Engineer: The target is a DUF433 domain-containing protein from the Terrabacteria group.

Target sequence: MSHWDSCDAIERRPDKVSGAWTFKDTRLPVASLFDAFKDSPTIDEFIDDFGGVTREQIEAILDHEIQSLEKHFADEDTAGQQRPQVA

Starting minibinder sequence: QLKRFSKRQLKVLKKLERRIEKSGTSISEFARRFLEENYPDAPPEEIEEYEAIFQGLIRLYRYYLKNQ

Predicted starting complex, target first:
């Protein structure tokens, strides 16, 4: 089950962009947003360059990822009380 | 217009940046561990997606700090 299942702003279709996660109702891969931030980290420039996405969609994705990280870090704190998986 | 981050979100972003920058952990290794621990059923190609996500988040966070 993919991490993205709980996010309304994205979708995955087998016939679109080889099944990659995209912004809902577009062919734009979610990873492209974050790749663009490496060069120019502004939401407004991304929207200007890649029409068809809204600021609300982008902010929802950002909020979702930050929440997932928060959970991950919190789980790390709790997992310190259990033996971690040997690797 | 800058993305507004809450104080809670800024703490998370700061912790991400510290993990990658200060621990010497590669972003690929961090992404791999993140997926193994939180989404063990995720296909391997999602590691590269998460590398991009975390790199982009760090760049956006740094931009926010510089321009707030």
């Amino acid at each position: 089950m993919s991490h993205w299942d709980s996010c309304d702003a994205i979708e995955r279709r087998p016939d679109k962009v080889s099944g990659a996660w995209t912004f809902k109702d577009t062919r734009l891969p979610v990873a492209s947003l974050f790749d663009a931030f490496k060069d120019s980290p502004t939401i407004d420039e991304f929207i200007d360059d890649f029409g068809g996405v809204t600021r609300e969609q982008i902010e929802a994705i950002l909020d979702h990822e930050i929440q997932s990280l928060e959970k991950h870090f919190a789980d790390e704190d709790t997992a310190g009380q259990q033996r971690p998986q040997v690797a | 217009q800058l993305k507004r981050f809450s104080k809670r979100q800024l703490k998370v972003l700061k912790k991400l940046e510290r993990r990658i920058e200060k621990s010497g952990t590669s972003i690929s290794e961090f992404a791999r561990r993140f997926l193994e621990e939180n989404y063990p059923d995720a296909p391997p190609e999602e590691i590269e997606e998460y590398e991009a996500i975390f790199q982009g988040l760090i760049r956006l966070y740094r931009y926010y700090l510089k321009n707030q």

All structures and binding effects here are computed, and none has been tested experimentally.

What do you predict for complex formation with Lys15Arg+Tyr50Leu in the binder?

Analyst: It is predicted to be essentially unaffected. Arg15, in the first helix, stays against target Phe73 and adds salt bridges to target Glu76 and Asp77. Leu50, in the third helix, loses tyrosine's hydrogen bonds to target His3 and Glu65. Gain and loss may cancel. The starting design remains the template, the best so far, on which variants are built.

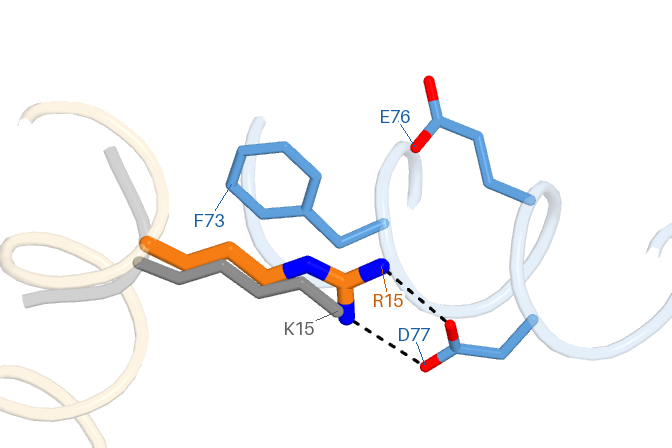
Lys15Arg beside target Phe73, Glu76 and Asp77, with the old side chain gray, the new one orange and target residues blue. Dashes in these pictures mark polar contacts in a single prediction; the discussion ignores those that don't recur across predictions.

Engineer: What does Lys15Tyr+Tyr50Thr do to affinity?

Analyst: Predicted affinity holds steady, so the template stays. Tyr15 rests on target Phe73 as lysine does. The short Thr50 only grazes target His3 and gives up tyrosine's hydrogen bonds, which suggests they are dispensable.

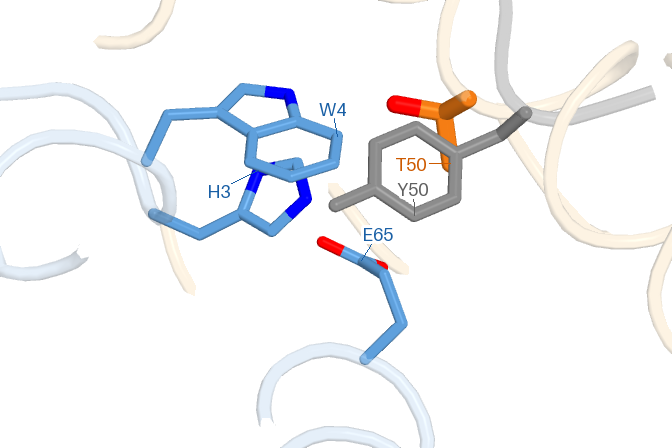
Tyr50Thr with target His3, Trp4 and Glu65.

Engineer: Does Gln1Ser+Ile53Ala outperform the template at binding?

Analyst: Yes, it is predicted to, and it becomes the template. Ser1 keeps a backbone hydrogen bond to target Asp44 but leaves target Arg55. Ala53, in the third helix, touches target Trp4, Phe34 and Glu65 just as isoleucine does, while binder Glu49 gains contact with target Trp4 and Trp21. A smaller side chain may let this helix settle closer, though neither substitution appears alone.

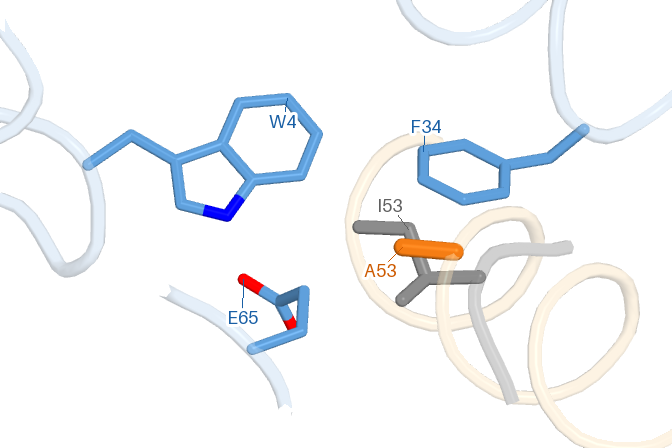
Ile53Ala among target Trp4, Phe34 and Glu65.

Engineer: How should Val12Arg+Glu37Lys affect complex formation?

Analyst: It is predicted to be strongly disfavoured. Binder Val12, in the first helix, nestles among target Ile66, Leu69, Glu70 and Phe73. Arginine forms salt bridges to target Asp63 and Glu70 but abandons Leu69 and Phe73. Lys37, in the second helix, removes a like-charge pairing with target Glu76 yet makes little contact. The better charge matching probably cannot repay the lost hydrophobic packing.

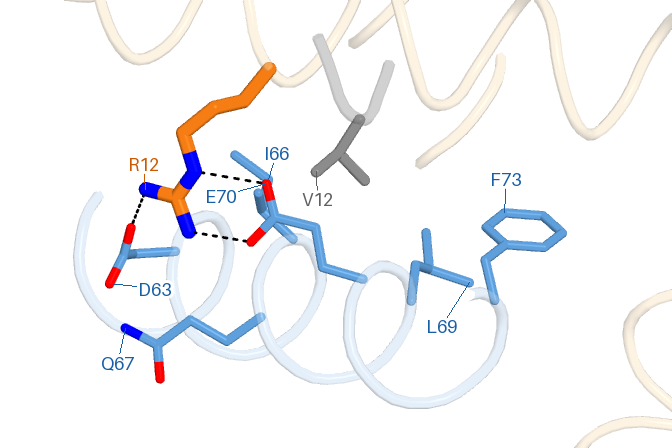
Val12Arg facing target Asp63, Ile66, Leu69, Glu70 and Phe73.

Engineer: What happens to affinity with Glu49Asp+Ala53Asn?

Analyst: Modelled affinity falls. The shorter Asp49 touches target Ala31 in place of Trp4 and Trp21, losing the hydrogen bond to the Trp21 backbone. Asn53 retains only target Phe34. Either the reduced reach or a polar amide beside aromatic rings could be responsible.

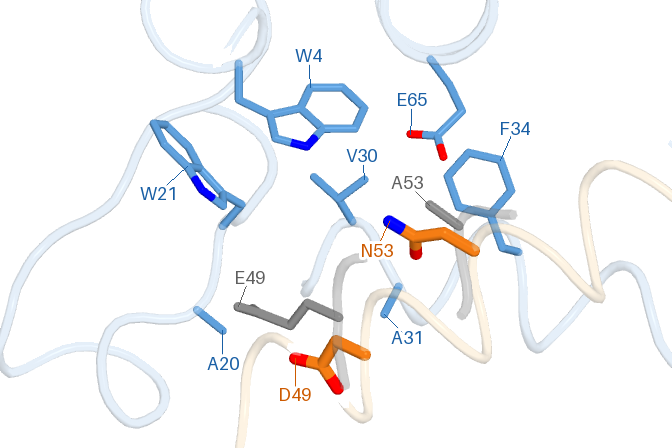
Glu49Asp+Ala53Asn near target Trp4, Trp21, Ala31 and Phe34.

Engineer: Does Phe54Arg+Arg59Glu bind better than the template?

Analyst: No, they are predicted to perform alike, and the template stays. Both positions lie in the third helix. Arg54 still leans on target Leu69 and adds a salt bridge to target Glu65, so its long side chain may serve as both packing surface and charge partner. Glu59 keeps target Phe37 but loses Lys38.

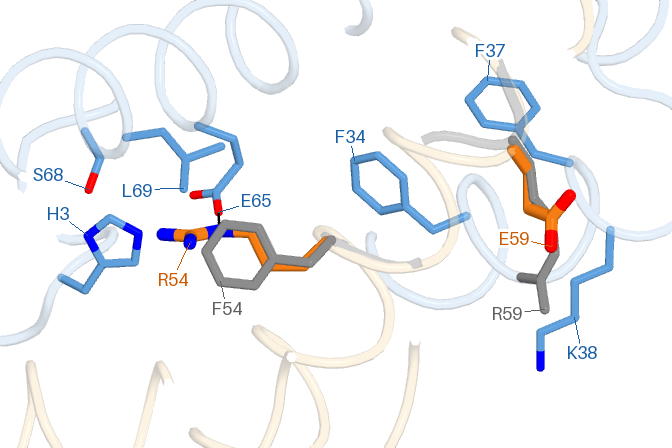
Phe54Arg+Arg59Glu with target Phe37, Lys38, Glu65 and Leu69.

Engineer: Predict the effect of Phe34Leu+Tyr50His on complex formation.

Analyst: No meaningful change is expected, and neither substitution is kept. Binder Leu34, in the second helix, holds target His72 but no longer reaches His3 or Ser68. His50 preserves ring contact with target His3 and Trp4 without tyrosine's hydrogen bond to Ser2. Both binder positions seem tolerant of smaller residues.

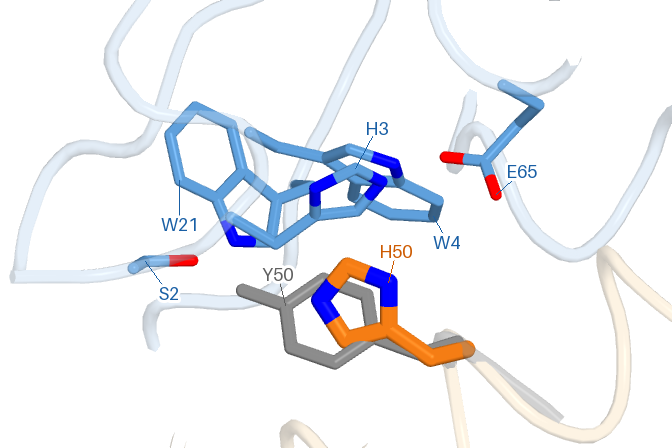
Tyr50His beside target Ser2, His3 and Trp4.

Engineer: What does Glu49Asp+Phe54Asp do to affinity?

Analyst: It lowers the predicted affinity. Asp49 again loses target Trp21. Asp54 gives up phenylalanine's contact with target Leu69 and puts a negative charge near target Glu65. Repulsion would fit the tolerance for arginine here, but the two substitutions' costs cannot be separated.

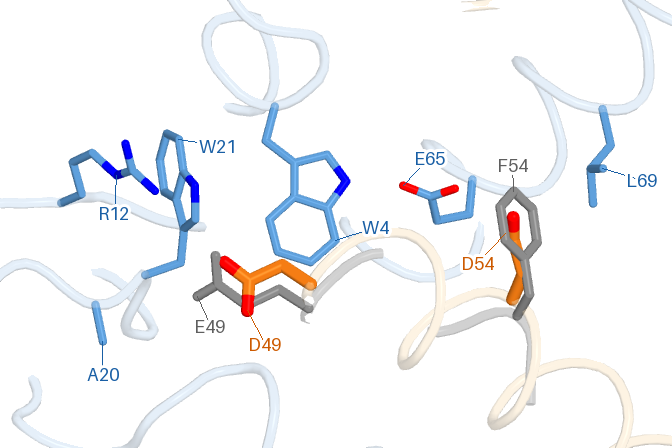
Glu49Asp+Phe54Asp with target Trp4, Trp21, Glu65 and Leu69.

Engineer: Does the Ser1Thr+Ala53Leu variant outperform the template?

Analyst: No, its computed binding is far weaker. Thr1 adds a hydrogen bond to target Asp44, and Leu53 touches the same residues as alanine. However, binder Glu49 loses its hold on target Trp4 and Trp21. That reverses the gain seen with Ala53, suggesting that bulk here props the helix away from the target.

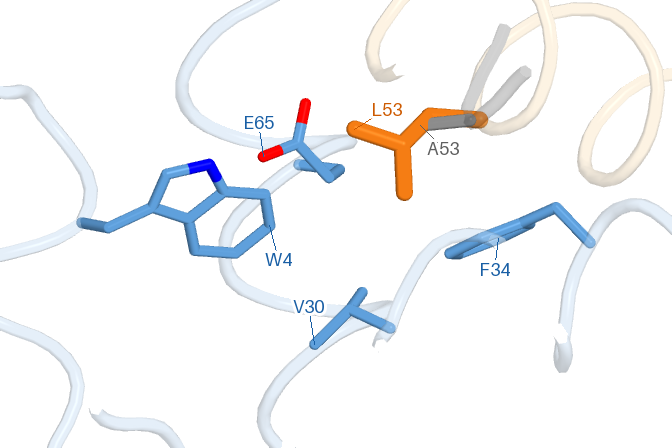
Ala53Leu among target Trp4, Val30, Phe34 and Glu65.

Engineer: What is the outlook for complex formation with Phe54Tyr+Leu60Trp?

Analyst: It is predicted to be disfavoured. Tyr54 keeps target Leu69 and hydrogen-bonds to target Glu65. Trp60, late in the third helix, stays on target Phe37 and Leu62 but trades Pro41 for Ile43, while binder Arg59 loses target Phe37. The large indole may fit this hydrophobic patch less well than leucine, although tyrosine could contribute.

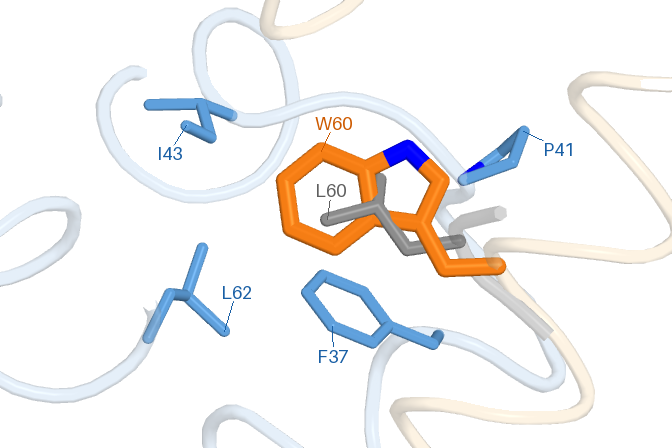
Leu60Trp against target Phe37, Pro41, Ile43 and Leu62.

Engineer: How does affinity respond to Tyr39Arg+Tyr50Trp?

Analyst: It is predicted to drop. Arg39, in the loop before the third helix, hydrogen-bonds to target Ser2 instead of His3. Trp50 contacts target Trp4 and Glu65 but also leaves His3, and binder Glu46 loses its hydrogen bond to target Ser2. Withdrawing both tyrosines from that histidine may be the cost.

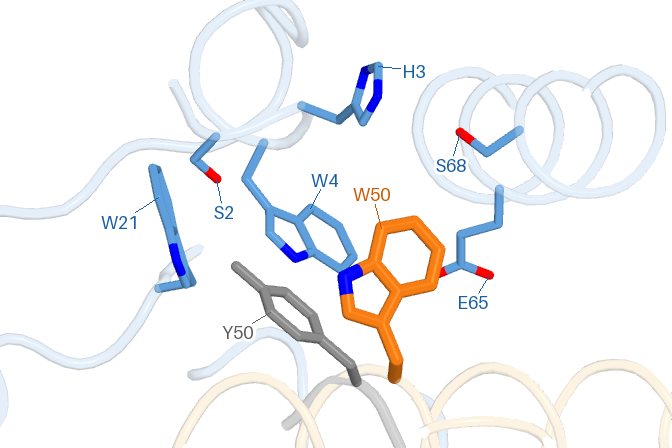
Tyr50Trp near target Ser2, His3, Trp4 and Glu65.

Engineer: Does Lys3Tyr+Tyr50Met outperform the template at binding?

Analyst: Yes, in the predictions it does, and both substitutions enter the template. Tyr3, in the opening loop, lies against target Ile43, Glu59 and Leu62, as lysine does. Met50 keeps target His3 and Trp4 without the hydrogen bond to Ser2. A ring may cover the first patch better, and flexible methionine may suit the second, but the contacts leave the gain largely unexplained.

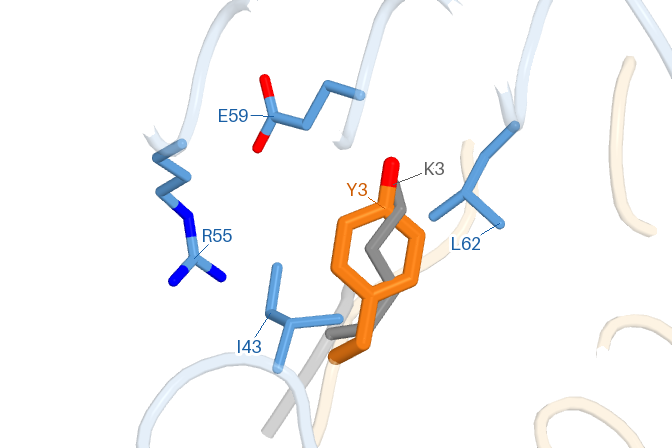
Lys3Tyr beside target Ile43, Arg55, Glu59 and Leu62.

Engineer: Predict how Gly56Lys+Tyr63Arg affects complex formation.

Analyst: It is predicted to be heavily disfavoured. Binder Gly56, in the third helix, only brushes target Phe34 and Phe37. Lysine contacts target Phe34 and Lys38 and hydrogen-bonds to the Phe34 backbone, while Arg63 loses tyrosine's packing on target Pro41 and Thr42. Binder Glu46 and Glu49 also lose contacts, so the added bulk may displace the helix just as its far end loses support.

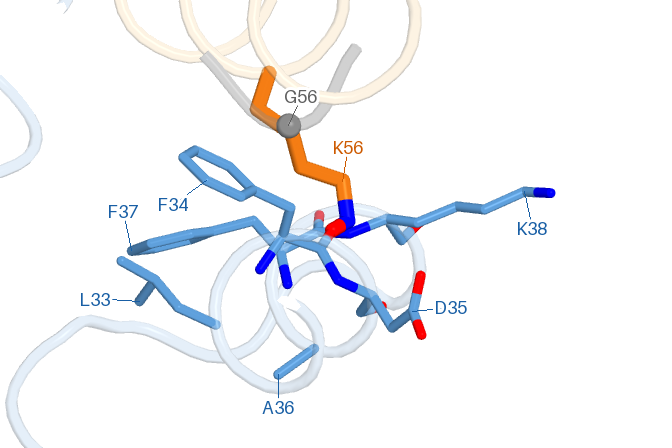
Gly56Lys facing target Phe34, Phe37 and Lys38.

Engineer: What does Glu46Leu+Ala52Gln do to affinity?

Analyst: Nothing meaningful is predicted, so the template stands. Leu46, early in the third helix, gives up a hydrogen bond to target Ser2 and a salt bridge to target Arg12. Gln52 touches target Ala31, as alanine does. Those polar links of binder Glu46 appear to matter little.

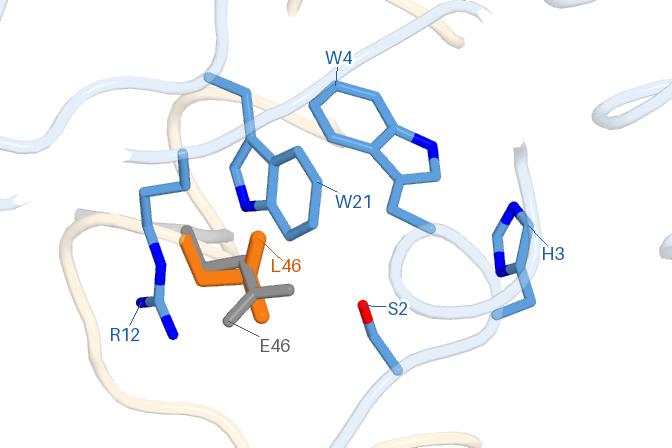
Glu46Leu with target Ser2, Trp4, Arg12 and Trp21.

Engineer: Does Phe34Tyr+Gly56Val bind better than the template?

Analyst: No, it is predicted to underperform by a wide margin. Binder Tyr34 keeps phenylalanine's contacts with target Leu69 and His72. Val56 presses on target Phe34 and Phe37, while binder Glu49 loses its hydrogen bond to target Trp21 and binder Ala52 leaves target Ala31. As with lysine, a side chain at position 56 probably obstructs close approach.

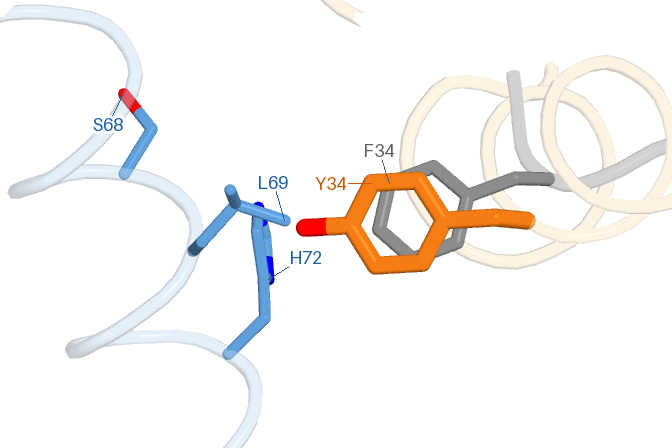
Binder Phe34Tyr beside target Ser68, Leu69 and His72.

Engineer: How should complex formation fare with Leu16Phe+Ala53Phe?

Analyst: It is expected to be strongly disfavoured. Phe16, in the first helix, retains leucine's contacts with target Leu69 and Phe73. Phe53 reaches target Val30 and Glu65 as well as Trp4 and Phe34, but binder Ala52 loses target Ala31. Crowding at position 53 would fit the other variants there, though Phe16 may share the blame.

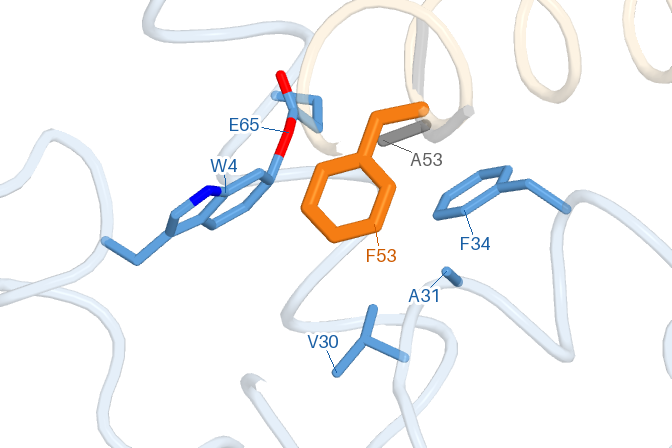
Ala53Phe among target Trp4, Val30, Ala31, Phe34 and Glu65.

Engineer: What happens to affinity with Phe34Trp+Arg59Phe?

Analyst: Computed affinity stays about level, and the template is unchanged. Binder Trp34 adds target Phe73 to its contacts with Leu69 and His72. Phe59 lies on target Phe37 and Lys38, like arginine. Both sites seem to have room for these rings without rewarding them.

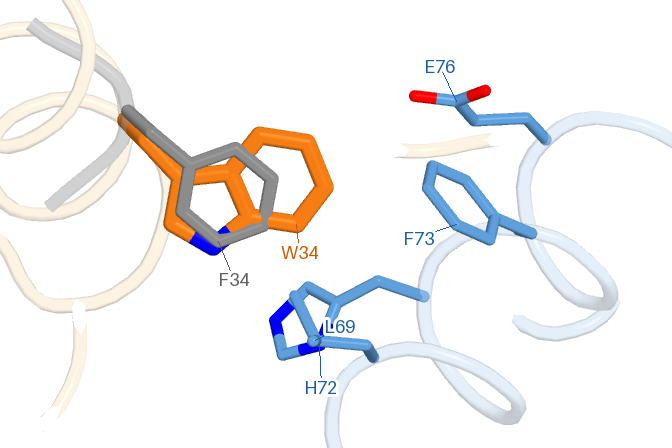
Binder Phe34Trp with target Leu69, His72, Phe73 and Glu76.

Engineer: Does Leu16Arg+Glu46Asn outperform the template?

Analyst: No, its predicted binding is much weaker. Arg16 still touches target Leu69 and Phe73 but brings a charge onto that hydrophobic surface. Asn46 loses glutamate's bonds to target Ser2 and Arg12. Since the Leu46 variant tolerates the same loss, burying arginine is the likelier cause.

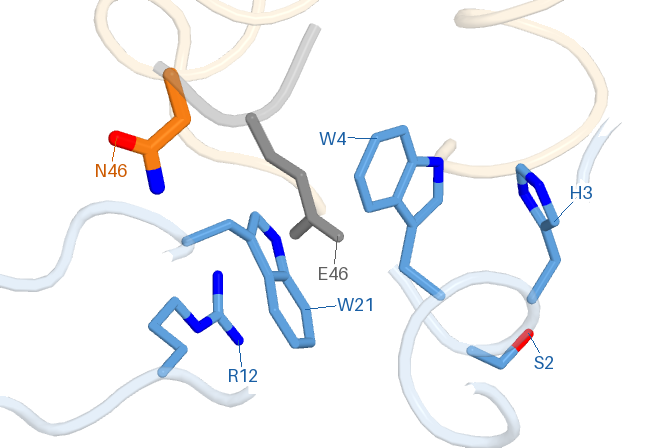
Glu46Asn near target Ser2, Trp4, Arg12 and Trp21.

Engineer: Which design is best overall?

Analyst: The template carrying Gln1Ser+Lys3Tyr+Tyr50Met+Ile53Ala. It is predicted to bind far better than the starting design, with a confidently modelled interface.

Final sequence: SLYRFSKRQLKVLKKLERRIEKSGTSISEFARRFLEENYPDAPPEEIEEMEAAFQGLIRLYRYYLKNQ

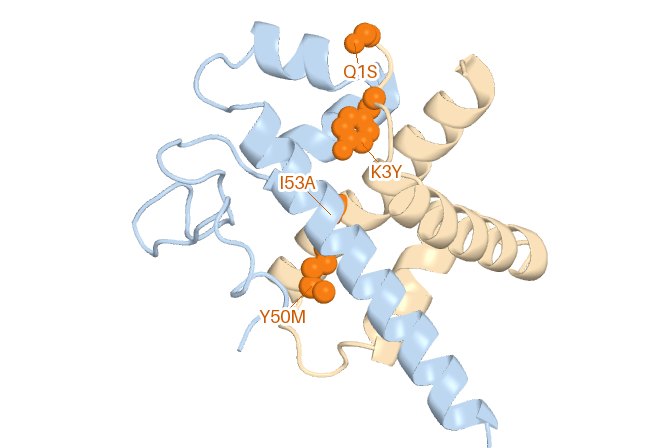
The whole final complex, with the target pale blue, the binder pale orange and side chains that differ from the start as orange spheres.

Engineer: What does this target want from a binder?

Analyst: The substitutions come in pairs, so preferences at single positions are inferences. The predictions favor a third helix that lies close to target Trp4, Phe34 and Phe37, with very small residues at binder Ala53 and Gly56. Around them, they favor binder Glu49 reaching target Trp21, Leu60 on the patch at target Phe37 and Leu62, and Tyr63 against target Pro41.

On the first helix, they favor aliphatic Val12 and Leu16 against target Leu69 and Phe73. Binder Tyr3 near target Ile43 and Met50 beside target His3 and Trp4 are favored together. Binder positions 15, 34, 46 and 59 each accept some quite different side chains.

The predictions argue against bulk at binder positions 53 and 56, arginine at 12 or 16, and aspartate at 49 or 54. Extra salt bridges and hydrogen bonds bring no evident gain in these variants, so the predictions favor preserving the close fit and hydrophobic packing first.